# Swap by swap: a nanobody against a Fulvivirga Rho-binding antiterminator

The starting design is a 118-residue nanobody that lays all three CDR loops against its target, a Rho-binding antiterminator from Fulvivirga.

Target sequence: MDQDFYSLLKEAVDRQRYIKLQYFTDIREFITTMSVAKALSSERNKGEYLTLASGEEIRLDGIVRIDDTVAPQYKDIMDFTCDC

Starting nanobody: EVQLVESGGGLVQPGGSLRLSCTASGMSSFILLMGWYRQAPGNQRELAATINFLGGTKYADSVKGRFTISRDKNTVYLQMNSLKPEDTAVYYCHLIALSGGFPLLNYWGQGTQVTVSS

Here is the predicted structure of the unmutated complex.
Amino acid sequence: MDQDFYSLLKEAVDRQRYIKLQYFTDIREFITTMSVAKALSSERNKGEYLTLASGEEIRLDGIVRIDDTVAPQYKDIMDFTCDC
Amino acid sequence: EVQLVESGGGLVQPGGSLRLSCTASGMSSFILLMGWYRQAPGNQRELAATINFLGGTKYADSVKGRFTISRDKNTVYLQMNSLKPEDTAVYYCHLIALSGGFPLLNYWGQGTQVTVSS
């Protein structure tokens, strides 16, 4: 994971900040949600994940955007022109 | 095993049209992005057009208004109109997929030659 993006997530958790999050689930659903960033955790068999105050556990590598910042690995995918 | 099957390249006169097709087979992954890059001799490979899983598109400035990208399931098309000699290049199909474990997987076609010449 990109160091700057990880630091952004960690800062949001440290401040218990209310965030807008876009992410993919394990079944490839694309979800937008808003909640408080509660905790970052790491488990050998689950990997690194973000826990929201609403109860969701979200893999860090599945996070596409936090607030206005797109995760670097999804930048090219999310780079599009709405102009007709 | 994923395979990209490209078709539609060839030789055409200036002002002509071609339609490129690229079909992804052997996929069980979710396709996030499909598109076309091109490389002329002596140049770096550059983006021509892409379409993402949300239907969002992006075009190189040099092709806007002349090229149209579209997608139907696992097939991406590039309609190339009003072709110019500077469009001469090898066109590569590109695919980014989300695998079951979240590594993004990149796939490239072998390339198809497009030549615009009198």

Numbering is sequential along each chain rather than following an antibody scheme. All structures and binding outcomes here come from computational prediction, not measurement.

Binder L32, L33, F53, I96 and L98 cover a hydrophobic patch formed by target F24, on a strand, and I77, on a helix. CDR1 meets target R28, CDR2 follows the target's D79 to T81 loop, and CDR3 reaches target R59 to G62 and Q73 to Y74. Each step changes the binder and is compared with the current lead, initially this design.

## Step 1: T57R+G100P

T57R+G100P is expected to be a stronger binder and becomes the current lead. Position 57 hydrogen-bonds to target T81 backbone to backbone, which arginine does just as threonine did. In CDR3, G100 had no lasting contact, while P100 grazes target R28. Proline may stiffen the loop, but the contacts change too little to explain the gain.

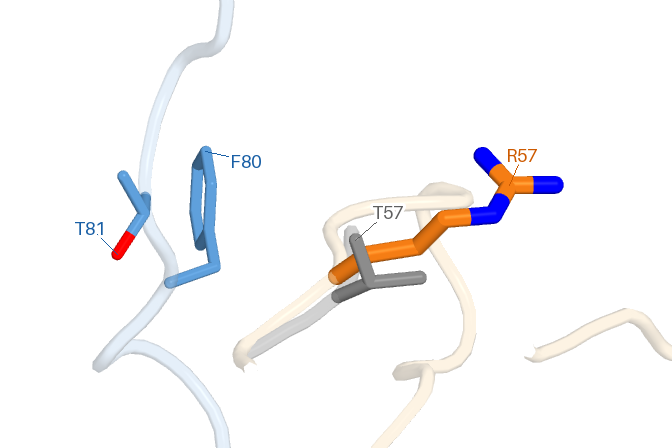
T57R beside target F80 and T81, with the old side chain in gray, the new one in orange and target residues in blue. Only one of the repeated predictions is pictured each time, with dashes for its possible hydrogen bonds; only those that persist from model to model count as bonds in the text.

## Step 2: I96S+F102I+L104K

These CDR3 swaps give what is expected to be a much weaker binder. I96 rested on target I77, and F102 lay across target F24 to D26, R59, D61 and G62; neither replacement holds a contact. K104 trades packing on target Q73 and Y74 for a salt bridge to D76. The binder shifts toward target F80 and loses its T81 backbone bond. One charge pair apparently cannot replace so much packing.

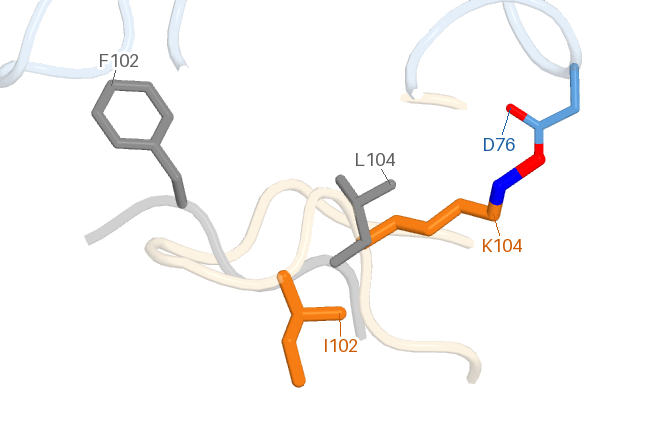
F102I and L104K near target D76, with the old binder laid onto the new pose.

## Step 3: L32E+L54I+I96V

With L32E+L54I+I96V, the nanobody is expected to bind far more weakly, and no reliable pose emerges. Previously, L32 touched target F24, Y74 and I77, L54 touched target F30 and M78, and I96 touched I77. Burying a carboxylate in that greasy patch is a plausible problem, though the milder swaps could contribute.

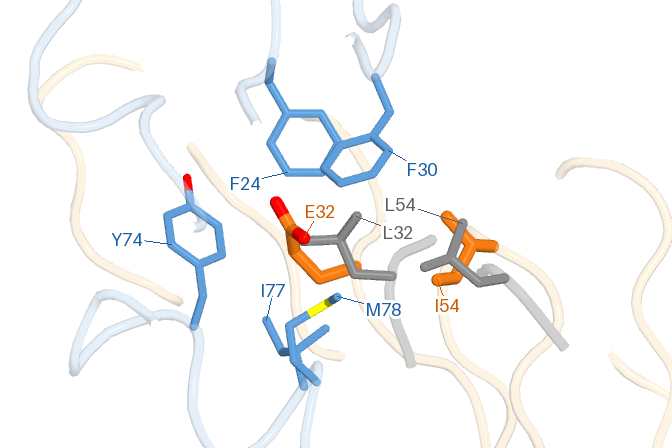
L32E and L54I with target F24, F30, Y74, I77 and M78.

## Step 4: N52S+L54V+F102P

A much weaker binder is expected from this trio, and its placement is uncertain. In the current lead, N52 packs against target I77 and hydrogen-bonds to its backbone. Serine may be too short to do the same, while valine and proline offer less surface than L54 and the broadly contacting F102.

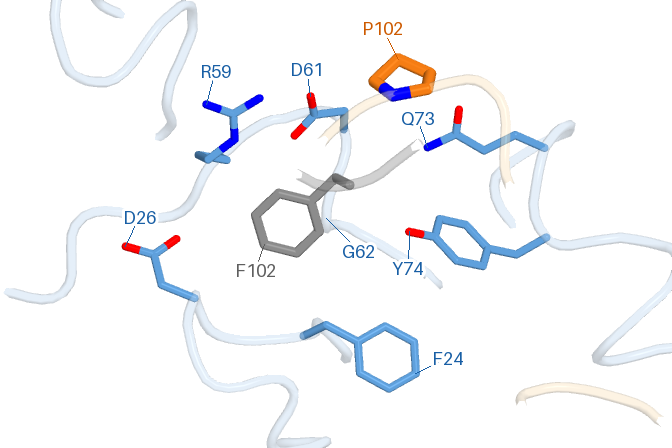
F102P laid onto the earlier design's pose, near target F24, R59, D61 and G62.

## Step 5: L32Y+G56N

L32Y+G56N is expected to be a far weaker binder, with no dependable pose. Tyrosine may be too bulky and polar for leucine's seat among target F24, Y74 and I77. G56 only brushed target F80, but glycine may permit a CDR2 turn that asparagine strains.

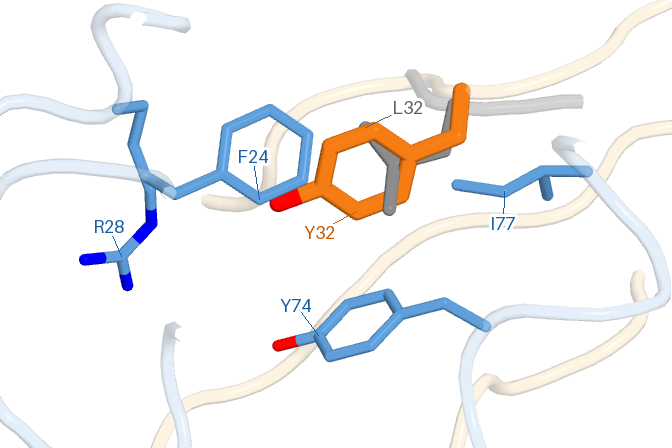
L32Y with target F24, R28, Y74 and I77.

## Step 6: F102L+L104E

Expect a much weaker binder from F102L+L104E, which cannot be placed with confidence. Leucine stays hydrophobic but lacks the flat ring that spanned target F24, R59 and their neighbours. Glutamate replaces leucine's packing on target Q73 and Y74 with a negative charge on an already acidic face. Either could be costly.

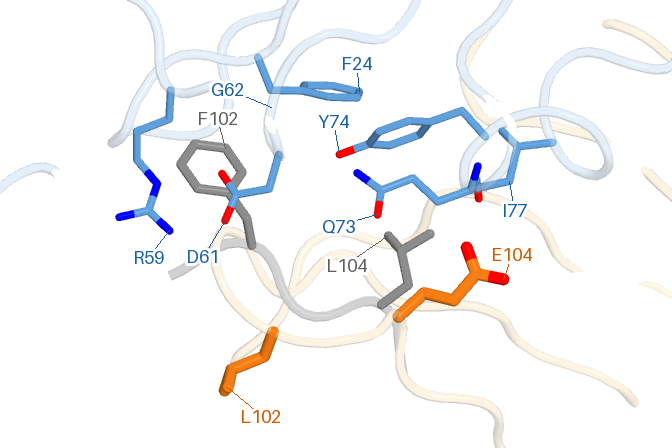
F102L and L104E laid onto the earlier design's pose, near target F24, R59, Q73 and Y74.

## Step 7: F30L+R57V+L104V

This combination is expected to be a weaker binder, despite some added contacts. Binder L30 keeps the contact with target R28 and reaches F24, P100 settles against R28, and V57 bonds further to T81 through its backbone. The shorter V104 retains target Y74 but loses Q73. That loss, or removing arginine's charge near an acidic loop, may outweigh the additions.

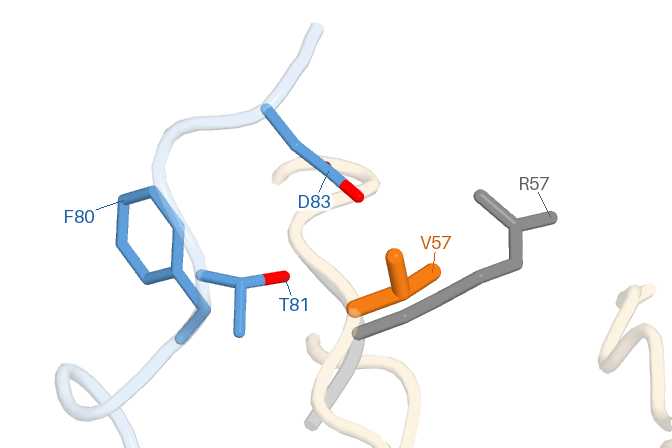
R57V with target F80, T81 and D83.

## Step 8: L54N+P100Y+L104I

The result is expected to be a far weaker binder. Y100 makes fuller contact with target R28 than proline did, and I104 keeps Q73 and Y74. Polar N54, however, only skims target F30 and M78, where leucine packed. CDR2 slides toward target F80, losing the T81 backbone bond and some packing on I77 and D79. Position 54 may help hold that loop in register.

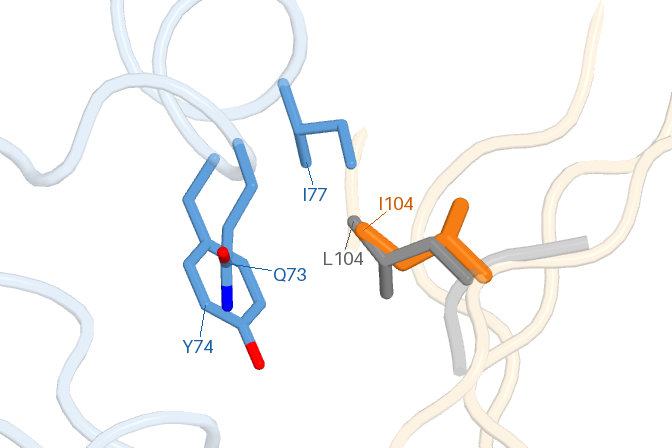
L104I with target Q73, Y74 and I77.

## Step 9: S28D+L33N+L104W

S28D+L33N+L104W yields what is expected to be a much weaker binder, lacking a trustworthy pose. Binder S28 bonded to target R28 through its backbone, so aspartate there need not find the arginine's charge. N33 replaces a hydrophobic partner of target I77 with a polar one, and W104 may crowd target Q73 and Y74.

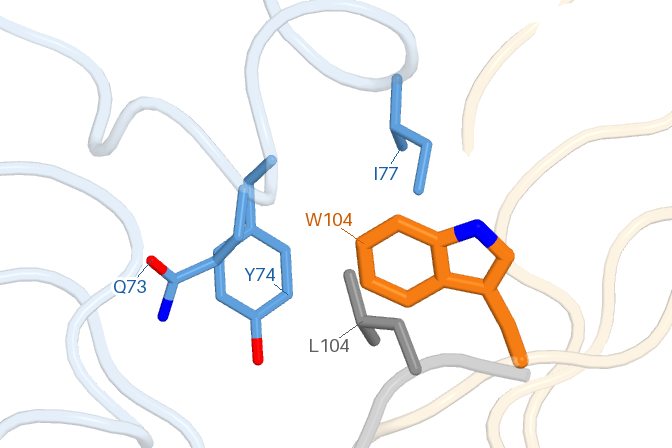
L104W with target Q73, Y74 and I77.

## Step 10: F30M+F53V

Here the nanobody is expected to be a far weaker binder. M30 keeps target R28 and adds F24. Binder F53 had linked target F24, F30 and I77, whereas V53 reaches only M78. N52 stops packing on target I77, and K58 loses its salt bridge to target D79, both moving onto F80. Valine probably leaves the ring's space underfilled.

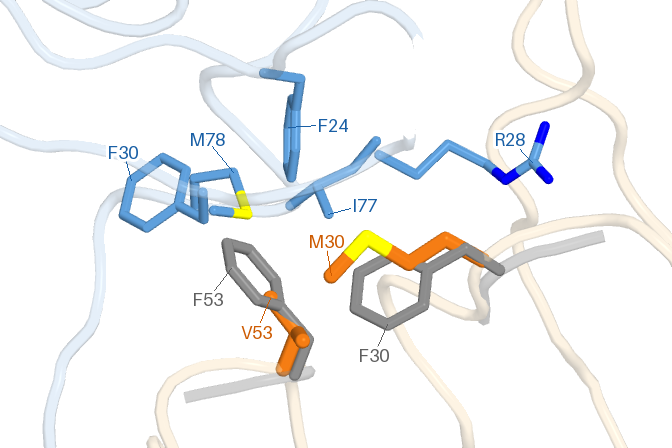
Binder F53V and F30M with target F24, R28, F30, I77 and M78.

## Step 11: F30P+S99T

F30P+S99T is expected to be a stronger binder, and takes over as the current lead. P30 packs against target R28 as phenylalanine did, and T99 lightly touches it where serine had no stable contact. The arginine loses its bond to binder S28 but gains hydrogen bonds from S29 and the L98 backbone. R57 also adds a backbone bond to target T81. Proline may shape CDR1 favorably, though the swaps are not separated.

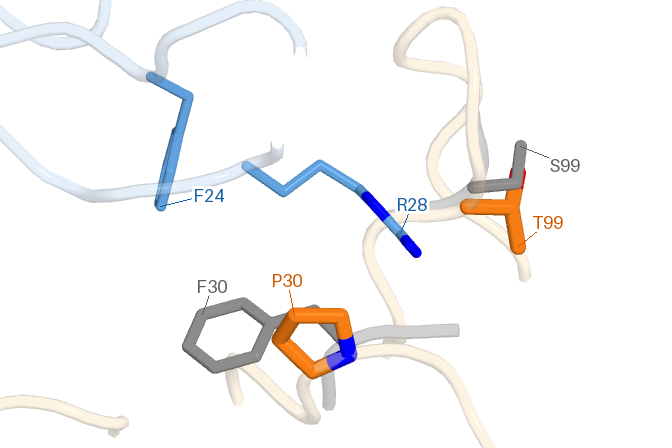
F30P and S99T with target F24 and R28.

## Step 12: S29D+Y59I+P103G

A stronger binder is expected from these swaps, which join the current lead. D29 turns serine's hydrogen bond with target R28 into a salt bridge, a natural match for arginine and the likeliest contributor. I59 just grazes target T81, which tyrosine did not hold, and position 103 remains out of contact. Binder F102 exchanges target T25 for R28.

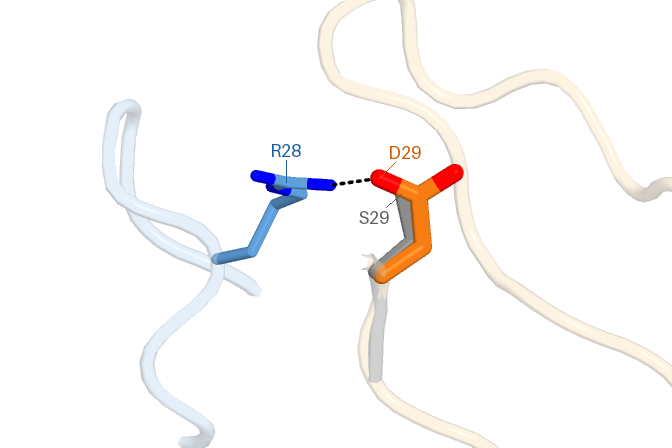
S29D with target R28.

## Step 13: D29T+F53W

This pair is expected to make a much weaker binder. T29 still touches target R28 but cannot form the salt bridge. W53 keeps phenylalanine's partners and adds target M78, yet binder N52 and I96 both stop packing on target I77. The larger ring may wedge its neighbours away.

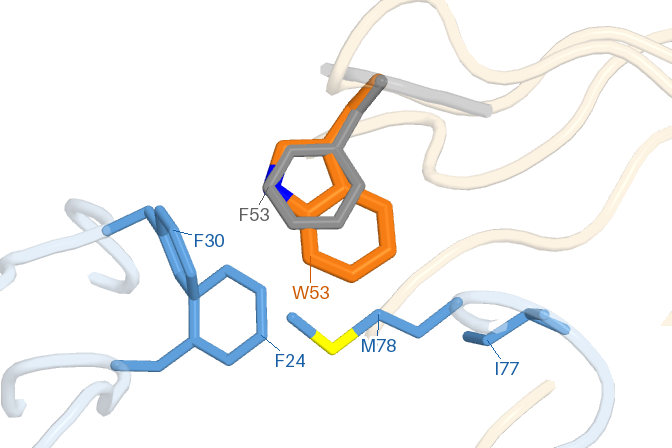
F53W with target F24, F30, I77 and M78.

## Step 14: F53P+L98I

With F53P+L98I, a far weaker binder is expected. I98 preserves leucine's packing on target F24 and R28 and the backbone bond to R28. P53 gives up target F24, F30 and I77 for a glancing touch on M78. Binder N52 and I96 lose packing on I77, and K58 on D79, so suspicion falls mainly on the missing ring.

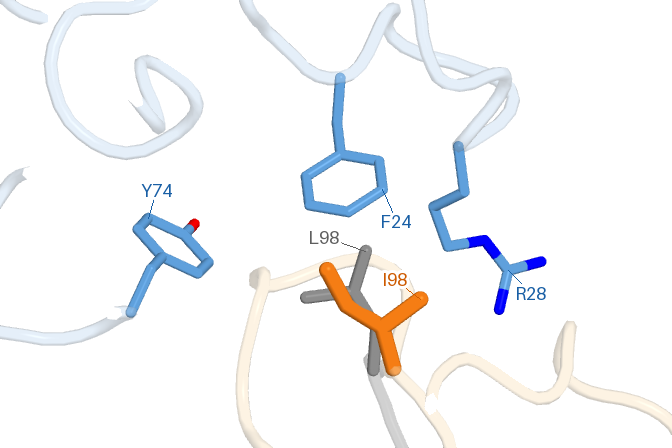
L98I with target F24, R28 and Y74.

## Step 15: P30L+N52Y

P30L+N52Y is expected to be a much weaker binder. L30 touches target F24 as well as R28. Y52 spreads over target I77, M78 and D79 but forfeits asparagine's hydrogen bond to the I77 backbone. F53 loses I77, and K58 loses its D79 salt bridge, suggesting that tyrosine displaces its CDR2 neighbours.

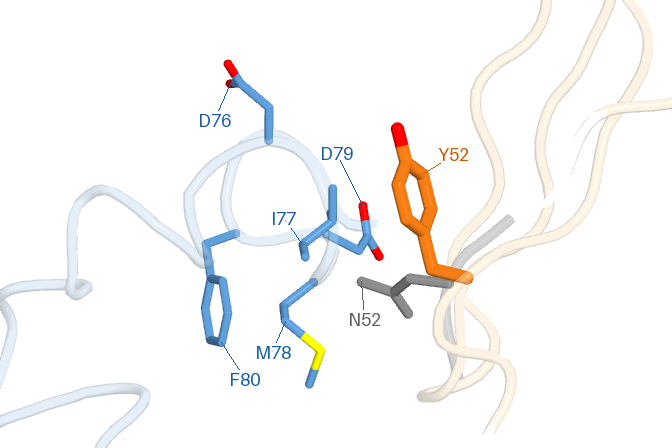
N52Y beside target D76 through F80.

## Step 16: P30Q+L104S

These swaps are expected to leave a far weaker binder. Q30 only skims target F24 and R28, where proline sat firmly on R28. L104, which rests on target I77 in the current lead, becomes a serine with no lasting contact. New contacts from F53 to target M78 and from the F102 backbone to target Q73 apparently do not compensate.

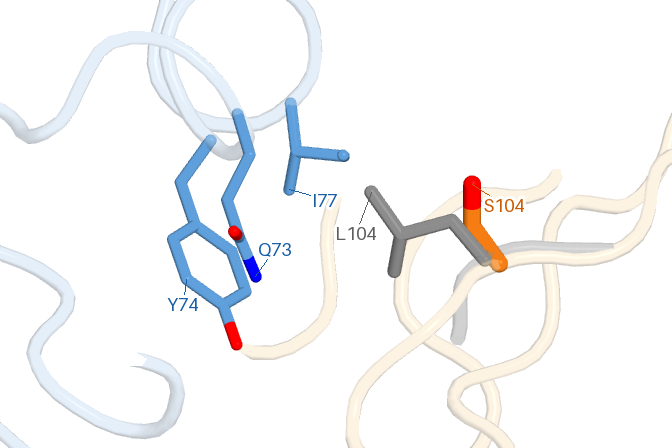
L104S with target Q73, Y74 and I77.

## The final design and what the target wants

The best design is the one from step 12, carrying S29D+F30P+T57R+Y59I+S99T+G100P+P103G. It is expected to be a much stronger binder than the start, and its interface is predicted with confidence.

Final nanobody: EVQLVESGGGLVQPGGSLRLSCTASGMSDPILLMGWYRQAPGNQRELAATINFLGGRKIADSVKGRFTISRDKNTVYLQMNSLKPEDTAVYYCHLIALTPGFGLLNYWGQGTQVTVSS

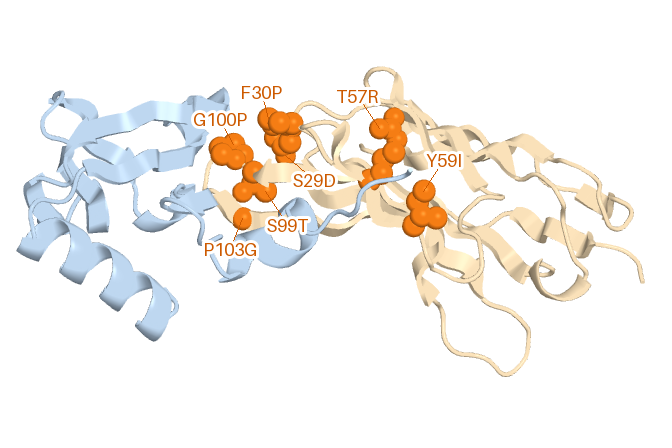
The final complex, with the target in pale blue, the binder in pale orange and side chains that differ from the start as orange spheres.

Since swaps always came in groups, preferences at single positions are inferences. The predictions favor keeping the hydrophobic cover over target F24, F30, I77 and M78: leucines at binder 32, 33, 54 and 104, isoleucine at 96, an aliphatic residue at 98, and phenylalanines at 53 and 102. Fit seems to matter as much as greasiness, since both smaller and larger replacements at 53 accompanied large predicted losses.

Along CDR2, they favor N52 bonding to the target I77 backbone, K58 pairing with target D79, and backbone pairing between position 57 and target T81. The clearest room for improvement lies around target R28, with aspartate at binder 29 and prolines at 30 and 100.

The predictions argue against charged or polar residues in the hydrophobic patch, against resizing its well-fitted side chains, and against chasing extra contacts that pull CDR2 off target I77 and D79.